# Minibinder mutations at the interface with a pyrroline-5-carboxylate reductase dimerisation domain-containing protein

Target sequence: MCDYMQTVMHLGEAATVNDGELIADLFGAVGKVWKMDEKLSDAAGAVGGAGTAFAYIAIEAMADGGVVAGLPREICLSLASQAFYGAAAMVMKTGKHPGQLKDQVASPGGITIAGIHELEKGALRASMMDTVVAATKRSHEMGQ

Starting minibinder: MTKKEMKKLLDYVYDELKKRLPDVKGIEISLEFKDGAYIIDIKALSKDREVDIKLEVFGYIEN

Predicted complex (target, then binder):
Amino acid sequence: MCDYMQTVMHLGEAATVNDGELIADLFGAVGKVWKMDEKLSDAAGAVGGAGTAFAYIAIEAMADGGVVAGLPREICLSLASQAFYGAAAMVMKTGKHPGQLKDQVASPGGITIAGIHELEKGALRASMMDTVVAATKRSHEMGQ
Amino acid sequence: MTKKEMKKLLDYVYDELKKRLPDVKGIEISLEFKDGAYIIDIKALSKDREVDIKLEVFGYIEN
Repeated sequence: MCDYMQTVMHLGEAATVNDGELIADLFGAVGKVWKMDEKLSDAAGAVGGAGTAFAYIAIEAMADGGVVAGLPREICLSLASQAFYGAAAMVMKTGKHPGQLKDQVASPGGITIAGIHELEKGALRASMMDTVVAATKRSHEMGQ
Repeated sequence: MTKKEMKKLLDYVYDELKKRLPDVKGIEISLEFKDGAYIIDIKALSKDREVDIKLEVFGYIEN
């Protein structure tokens, strides 16, 4: 239950610390609560909100890769979904840096590091950063 | 979390605000689902001040 949701909270000028603590306590029952300046709302929404759509696209793409490799699509979707779910759970539950967890999966000369190399050639990191930046910019434009 | 479950939580938030704010004149809570998040705007007016708190709630959201 506590890791079910996450909440970002923005206090208006007239709201007190006690007001914020009351709301944070109530929403803390369903997950972590972050207090942050409203100026950061667009970025928070881009990562935590729009980010779910980016994740769906990544799951679909990985499943398509499995189909290319000869697996039935239903199995590919199930396995890809489980891989993303498990990776996210490991980051949240262990508190370890994702890079450390990634290295632990990738044996020397194995299939994982070969796949990671392809991701680097395709500039995955840049794409993930840029999609968040673009979503943040668009959110800012809509709030003007 | 379902929209129904979120509304139930917000009903509880409404009751707690009413209990804790002296001389509450009005409480407005809006709920919208947009771009993968619940967007919640809480405004409560009392004799002394206006409470204005905005929330974005992320995670497993089920209609």

All structures were predicted, and each statement about binding reflects a computed assessment of the interface rather than a measurement.

## Leu9→Tyr and Leu17→Asn

In the binder's first helix, Leu9 rested against target Phe27, while Leu17 grazed target Leu22 and Ile23. The candidate ranked far lower than its parent, the starting design. Tyr9 retained Phe27 and hydrogen-bonded to the target's Leu26 backbone, and Asn17 met Leu22, but binder Met1 and Met6 lost nonpolar contacts. Polar groups may suit this hydrophobic face poorly, although neither mutation was tested alone.

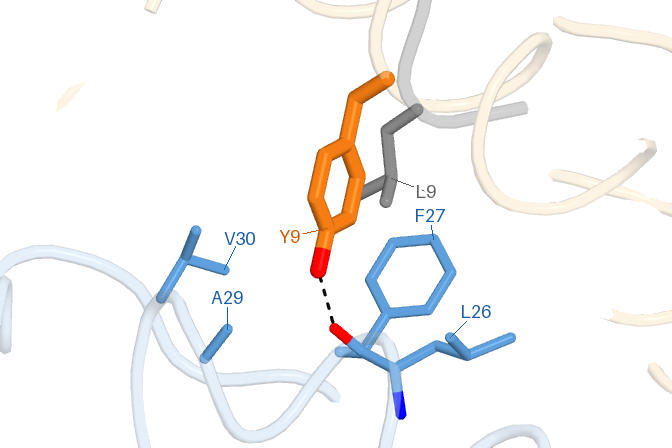
Leu9→Tyr beside Leu26, Phe27 and Val30, with the old side chain gray, the new one orange and target residues blue. Throughout, dashed lines are the polar contacts of just the one model drawn; the text goes by what most predictions agree on, which may be fewer bonds.

## Leu17→Ile and Glu50→Tyr

Both binder residues were peripheral, Leu17 lying near target Leu22 and Ile23, and Glu50, on the third strand, near target Ala14 and Ala15. The pair was predicted to boost binding and was carried forward. Ile17 packed against Ile23, whereas Tyr50 only skimmed Ala14. Binder Leu10 and Leu21 gained nonpolar contacts, and Arg20 formed a salt bridge with target Asp25. The helix may have seated better, but neither mutation can be credited individually.

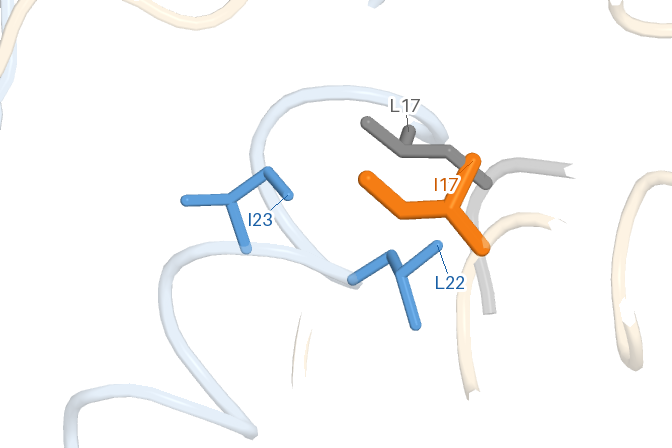
Leu17→Ile with target Leu22 and Ile23.

## Leu9→Met

Binder Leu9 still lay against target Phe27. Methionine was predicted to be tolerated, without benefit, and was not adopted. It also reached target Val30, but contacts made by binder Met1 and Leu10 disappeared, possibly offsetting that addition.

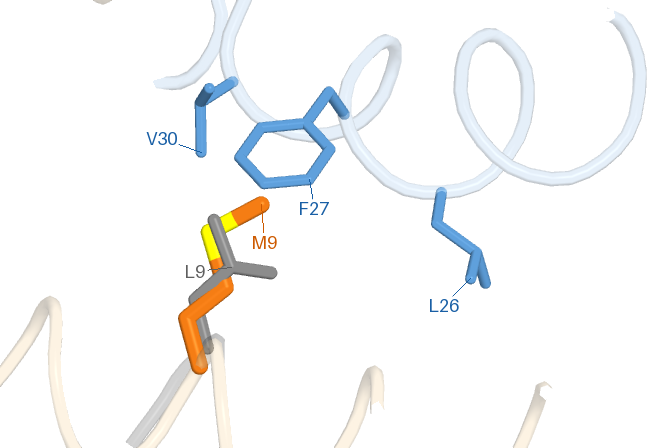
Leu9→Met with target Leu26, Phe27 and Val30.

## Ile53→Phe

From the binder's third strand, Ile53 contacted target Met9, Leu11, Ala15, Asp19 and Ile23. Phenylalanine was predicted to diminish binding. The ring missed Met9, and binder Ile42 parted from target Ile23, suggesting that this pocket between strand and helix accommodates an aromatic group poorly.

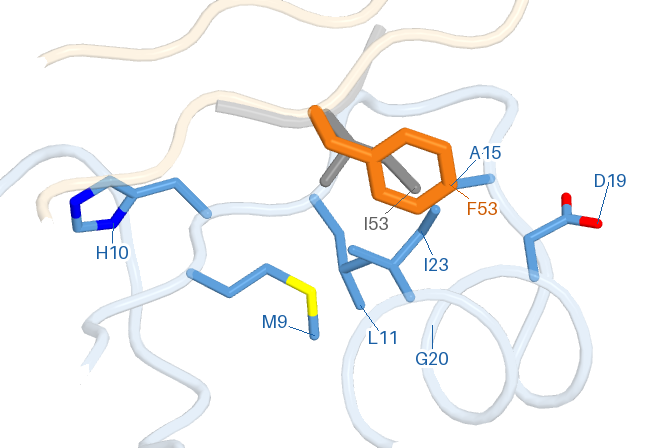
Ile53→Phe among target Met9, Leu11, Ala15, Asp19 and Ile23.

## Leu9→Phe

The parent's Leu9 leaned on target Phe27. With phenylalanine there, the candidate ranked higher and became the parent. Phe9 contacted both Phe27 and Val30. Because methionine had also reached Val30, the advantage probably came from the broad, rigid, nonpolar ring rather than from reach alone.

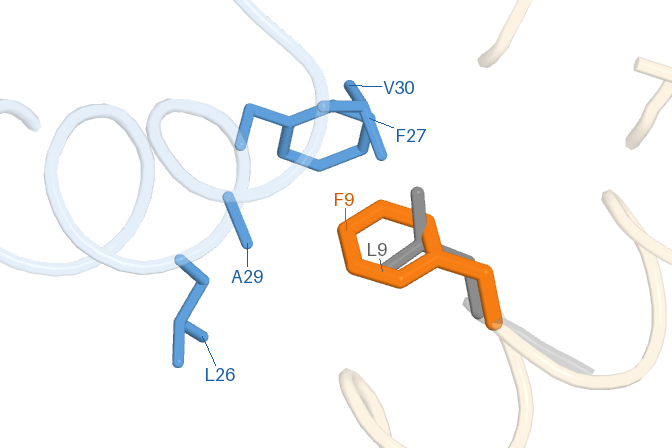
Leu9→Phe with target Leu26, Phe27 and Val30.

## Ile53→Val and Tyr60→Pro

Binder Ile53 occupied the pocket around target Met9, Leu11 and Ile23, and Tyr60, in the terminal loop, brushed target Tyr4 and Met5. The ranking was essentially unchanged, so the parent stayed. Val53 gave up target Ala15 and Asp19 but held the pocket's larger hydrophobic residues, which apparently sufficed. Pro60 remained marginal.

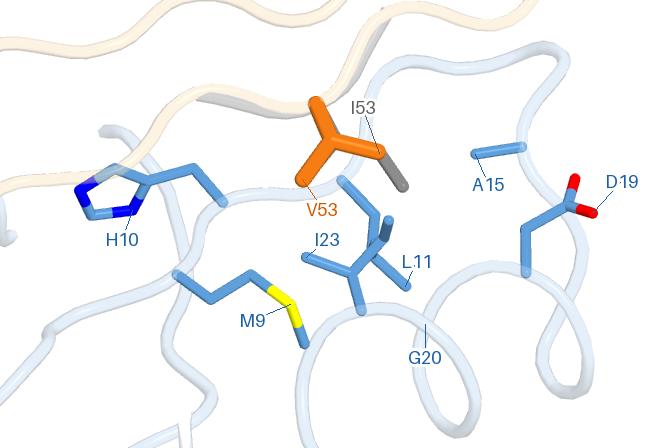
Ile53→Val among target Met9, Leu11, Ala15, Asp19 and Ile23.

## Val57→Ser and Phe58→Ile

On the binder's third strand, Val57 touched target Thr7 and Phe27. Phe58 formed a backbone hydrogen bond with target Gln6 and covered Val8, Ala44, Gly45, Gly48 and Gly49. These mutations were predicted to destabilize the complex severely. Ser57 hydrogen-bonded to Thr7 but left Phe27. Ile58 kept the backbone bond yet packed only against Gly48, and binder Glu56 lost its bonds to target His10 and Ser41. Glycines leave a flat helix surface that a ring covers well, so removing Phe58 plausibly contributed.

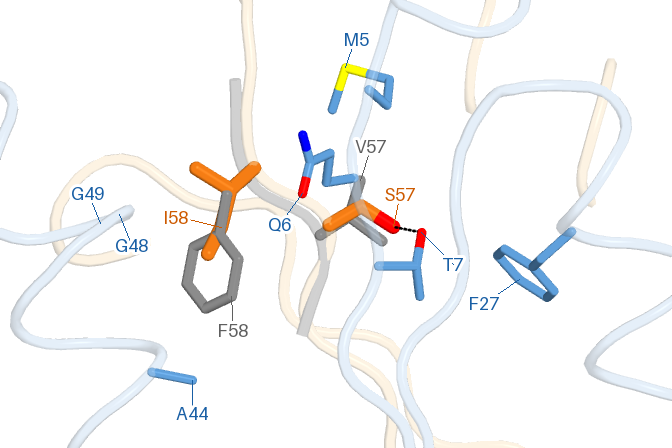
Val57→Ser and Phe58→Ile with target Thr7, Phe27, Ala44, Gly48 and Gly49.

## Met1→Phe and Ile53→Tyr

The binder's N-terminal Met1 contacted target Val30, while Ile53 filled the pocket beside target Met9 and Leu11. This combination ranked far below the parent. Phe1 added target Met5. Tyr53 hydrogen-bonded to target Asp19 and the Gly20 backbone but abandoned Met9 and Leu11, and the binder's Arg20 salt bridge was lost. As with Phe53, a ring seemed a poor fit, though Phe1 may have shared responsibility.

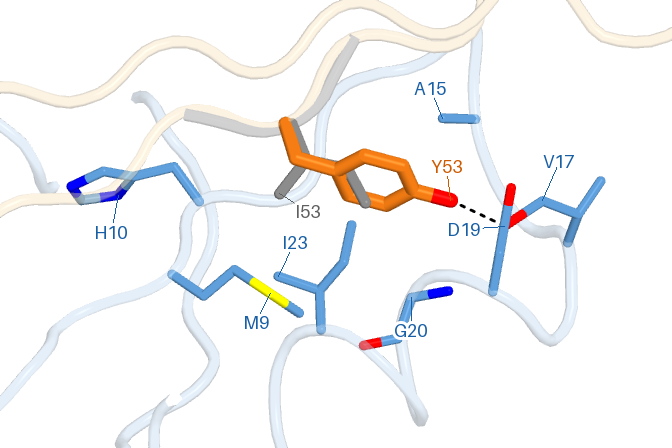
Ile53→Tyr with target Met9, Ala15, Asp19, Gly20 and Ile23.

## Asp52→Glu

Binder Asp52 paired with target Gly12 through a backbone hydrogen bond. Predicted binding hardly moved, and aspartate was retained. Glu52 made the same bond, as expected of an interaction that does not involve the side chain.

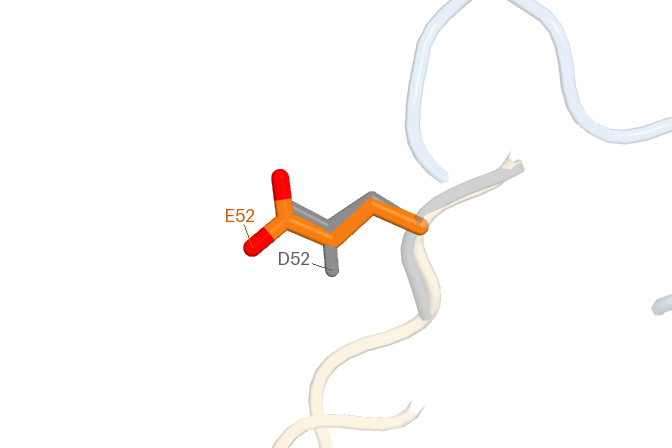
Asp52→Glu, with no target residue near enough to be drawn.

## Asp35→Glu and Glu56→Thr

Asp35, in a binder loop, made a backbone bond with target Ala50. Glu56, on the third strand, paired with the target's Val8 backbone and also hydrogen-bonded to His10 and Ser41. Together the mutations were predicted to be damaging. Both backbone bonds survived, but Thr56 reached neither His10 nor Ser41, and binder Lys54 stopped packing on His10. Threonine was probably too short, although Glu35 was not assessed separately.

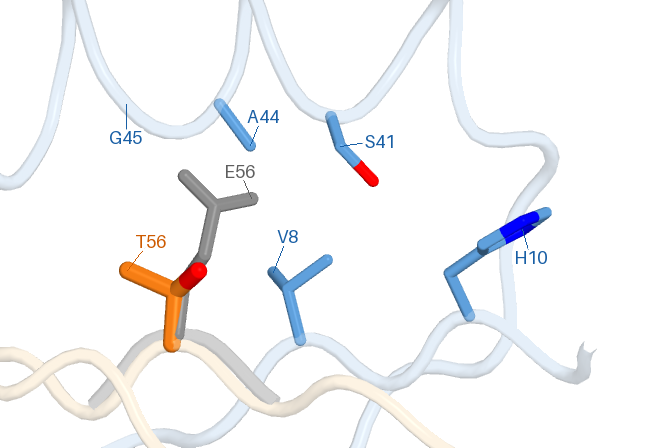
Glu56→Thr with target Val8, His10 and Ser41.

## Ile40→Leu, Ile53→Glu, Phe58→Asn and Gly59→Ser

Ile40, on the binder's second strand, contacted target Phe27, and Ile53 sat in the Met9 pocket. Phe58 covered the target's glycine-rich helix, while Gly59 lay loosely by target Tyr4 and Met5. The candidate ranked far lower. No reliable binding arrangement emerged, so new contacts could not be assigned. Placing a charge in the pocket and replacing the ring with a small amide were both plausible causes.

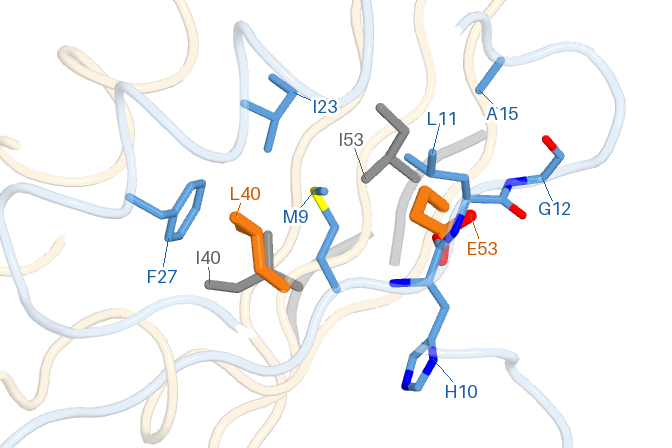
Ile53→Glu and Ile40→Leu, overlaid on the parent's pose, with target Met9, Leu11, Ile23 and Phe27.

## Ala37→Leu and Tyr60→Gln

Ala37, on the binder's second strand, lightly touched target Gly49, as Tyr60 did target Tyr4 and Met5. The pair was predicted to diminish binding. Both replacements remained at the fringe, but binder Asp35 lost its backbone bond with target Ala50. The bulkier Leu37 may have displaced that neighboring loop, though the contacts did not settle the cause.

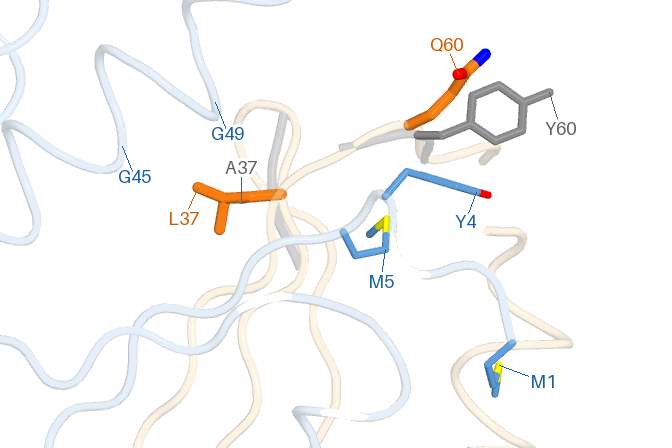
Ala37→Leu and Tyr60→Gln with target Tyr4, Met5, Gly45 and Gly49.

## Phe9→Leu and Glu56→Ser

Binder Phe9 spanned target Phe27 and Val30, while Glu56 bonded to target His10, Ser41 and the Val8 backbone. A lower ranking followed. Leu9 touched the same residues, but its return undid an earlier gain. Ser56, like threonine, kept only the backbone bond, again suggesting insufficient length. Either mutation could have contributed.

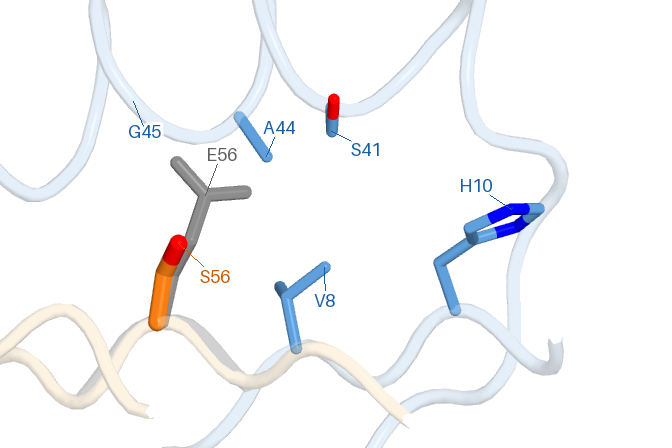
Glu56→Ser with target Val8, His10 and Ser41.

## Gly26→Glu, Glu56→Gln, Val57→Thr and Tyr60→Pro

Gly26, in a binder loop, had no consistent target contact. Glu56 bonded to target Val8, His10 and Ser41, Val57 touched target Thr7 and Phe27, and Tyr60 skirted target Tyr4 and Met5. The set was predicted to stabilize the complex, and all four mutations entered the parent.

Gln56 preserved strand pairing, packed against Val8 and hydrogen-bonded to the Ser41 backbone. Its bond to His10 was gone, as was binder Lys54's packing there, so those contacts appeared dispensable. Thr57 bonded to Thr7, as serine had, but also packed against Met5. Pro60 settled against Tyr4, while Glu26 stayed off the interface. A closer fit along the strand may explain the gain, but no mutation was isolated.

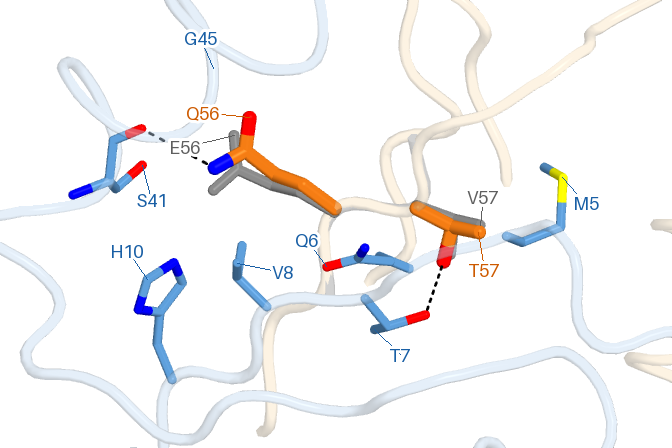
Glu56→Gln and Val57→Thr with target Met5, Thr7, Val8, His10 and Ser41.

## Ile17→Leu and Asp52→Glu

Binder Ile17 contacted target Ile23, and Asp52 paired with the target's Gly12 backbone. Both mutations were predicted to be tolerated, with no gain, and neither was kept. Leu17 touched target Leu22, Ile23 and Leu26, while Glu52 preserved the pairing. Either aliphatic isomer therefore seemed adequate at position 17.

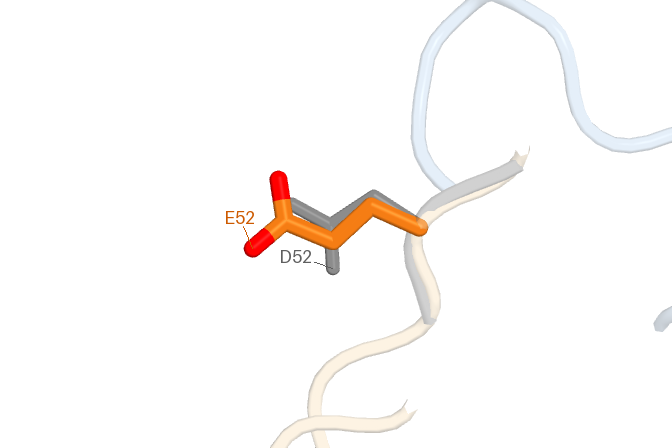
Asp52→Glu, shown without target residues because none lies close enough.

## Ile39→His and Ile53→Val

Ile39, on the binder's second strand, had no persistent target partner, whereas Ile53 occupied the Met9 pocket. The candidate ranked level with the parent, which was retained. His39 likewise stayed clear of the target. Val53 again held target Met9, Leu11 and Ile23, supporting the view that a compact aliphatic side chain suffices.

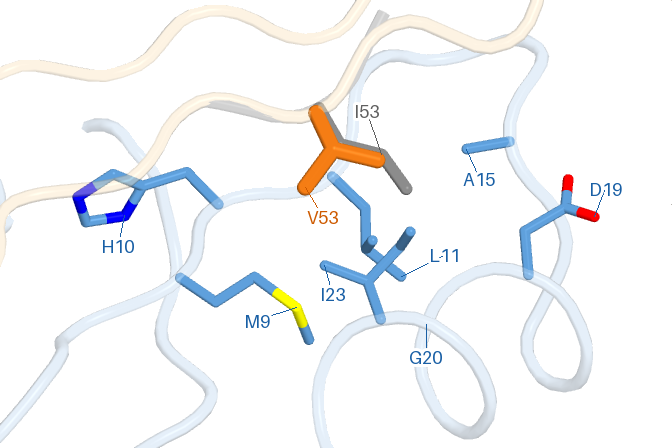
Ile53→Val in the pocket containing target Met9, Leu11 and Ile23.

## Final design and target preferences

The best design combined Leu9→Phe, Leu17→Ile, Gly26→Glu, Glu50→Tyr, Glu56→Gln, Val57→Thr and Tyr60→Pro. It ranked far higher than the starting binder, with a confidently predicted interface.

Final sequence: MTKKEMKKFLDYVYDEIKKRLPDVKEIEISLEFKDGAYIIDIKALSKDRYVDIKLQTFGPIEN

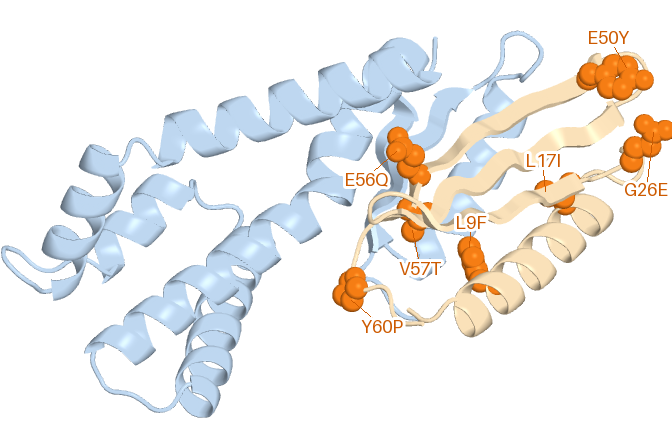
The final complex, with the target pale blue, the binder pale orange and side chains that differ from the start as orange spheres.

The predictions favored a binder strand that paired, through the backbones of residues 52, 54, 56 and 58, with target Gly12, His10, Val8 and Gln6. Along it, they favored isoleucine or valine at 53, glutamine or glutamate at 56 to reach target Ser41, and phenylalanine at 58 over the glycine-rich helix. Threonine or valine served at 57, and Leu55, never varied, packed against target Met9, Ile23 and Phe27.

On the binder helix, nonpolar side chains were favored against target Leu22, Ile23, Leu26 and Phe27: phenylalanine at 9, the only gain traced to a single mutation, and isoleucine or leucine at 17. Binder Arg20 and Arg49 supplied salt bridges to target Asp25 and Asp19.

The predictions argued directly against phenylalanine at 53. On evidence from combined mutations, they also disfavored tyrosine or glutamate there, polar groups at 9 and 17, short side chains at 56, and loss of the ring at 58. New hydrogen bonds did not rescue candidates that gave up hydrophobic packing at the pocket or over the glycine-rich helix.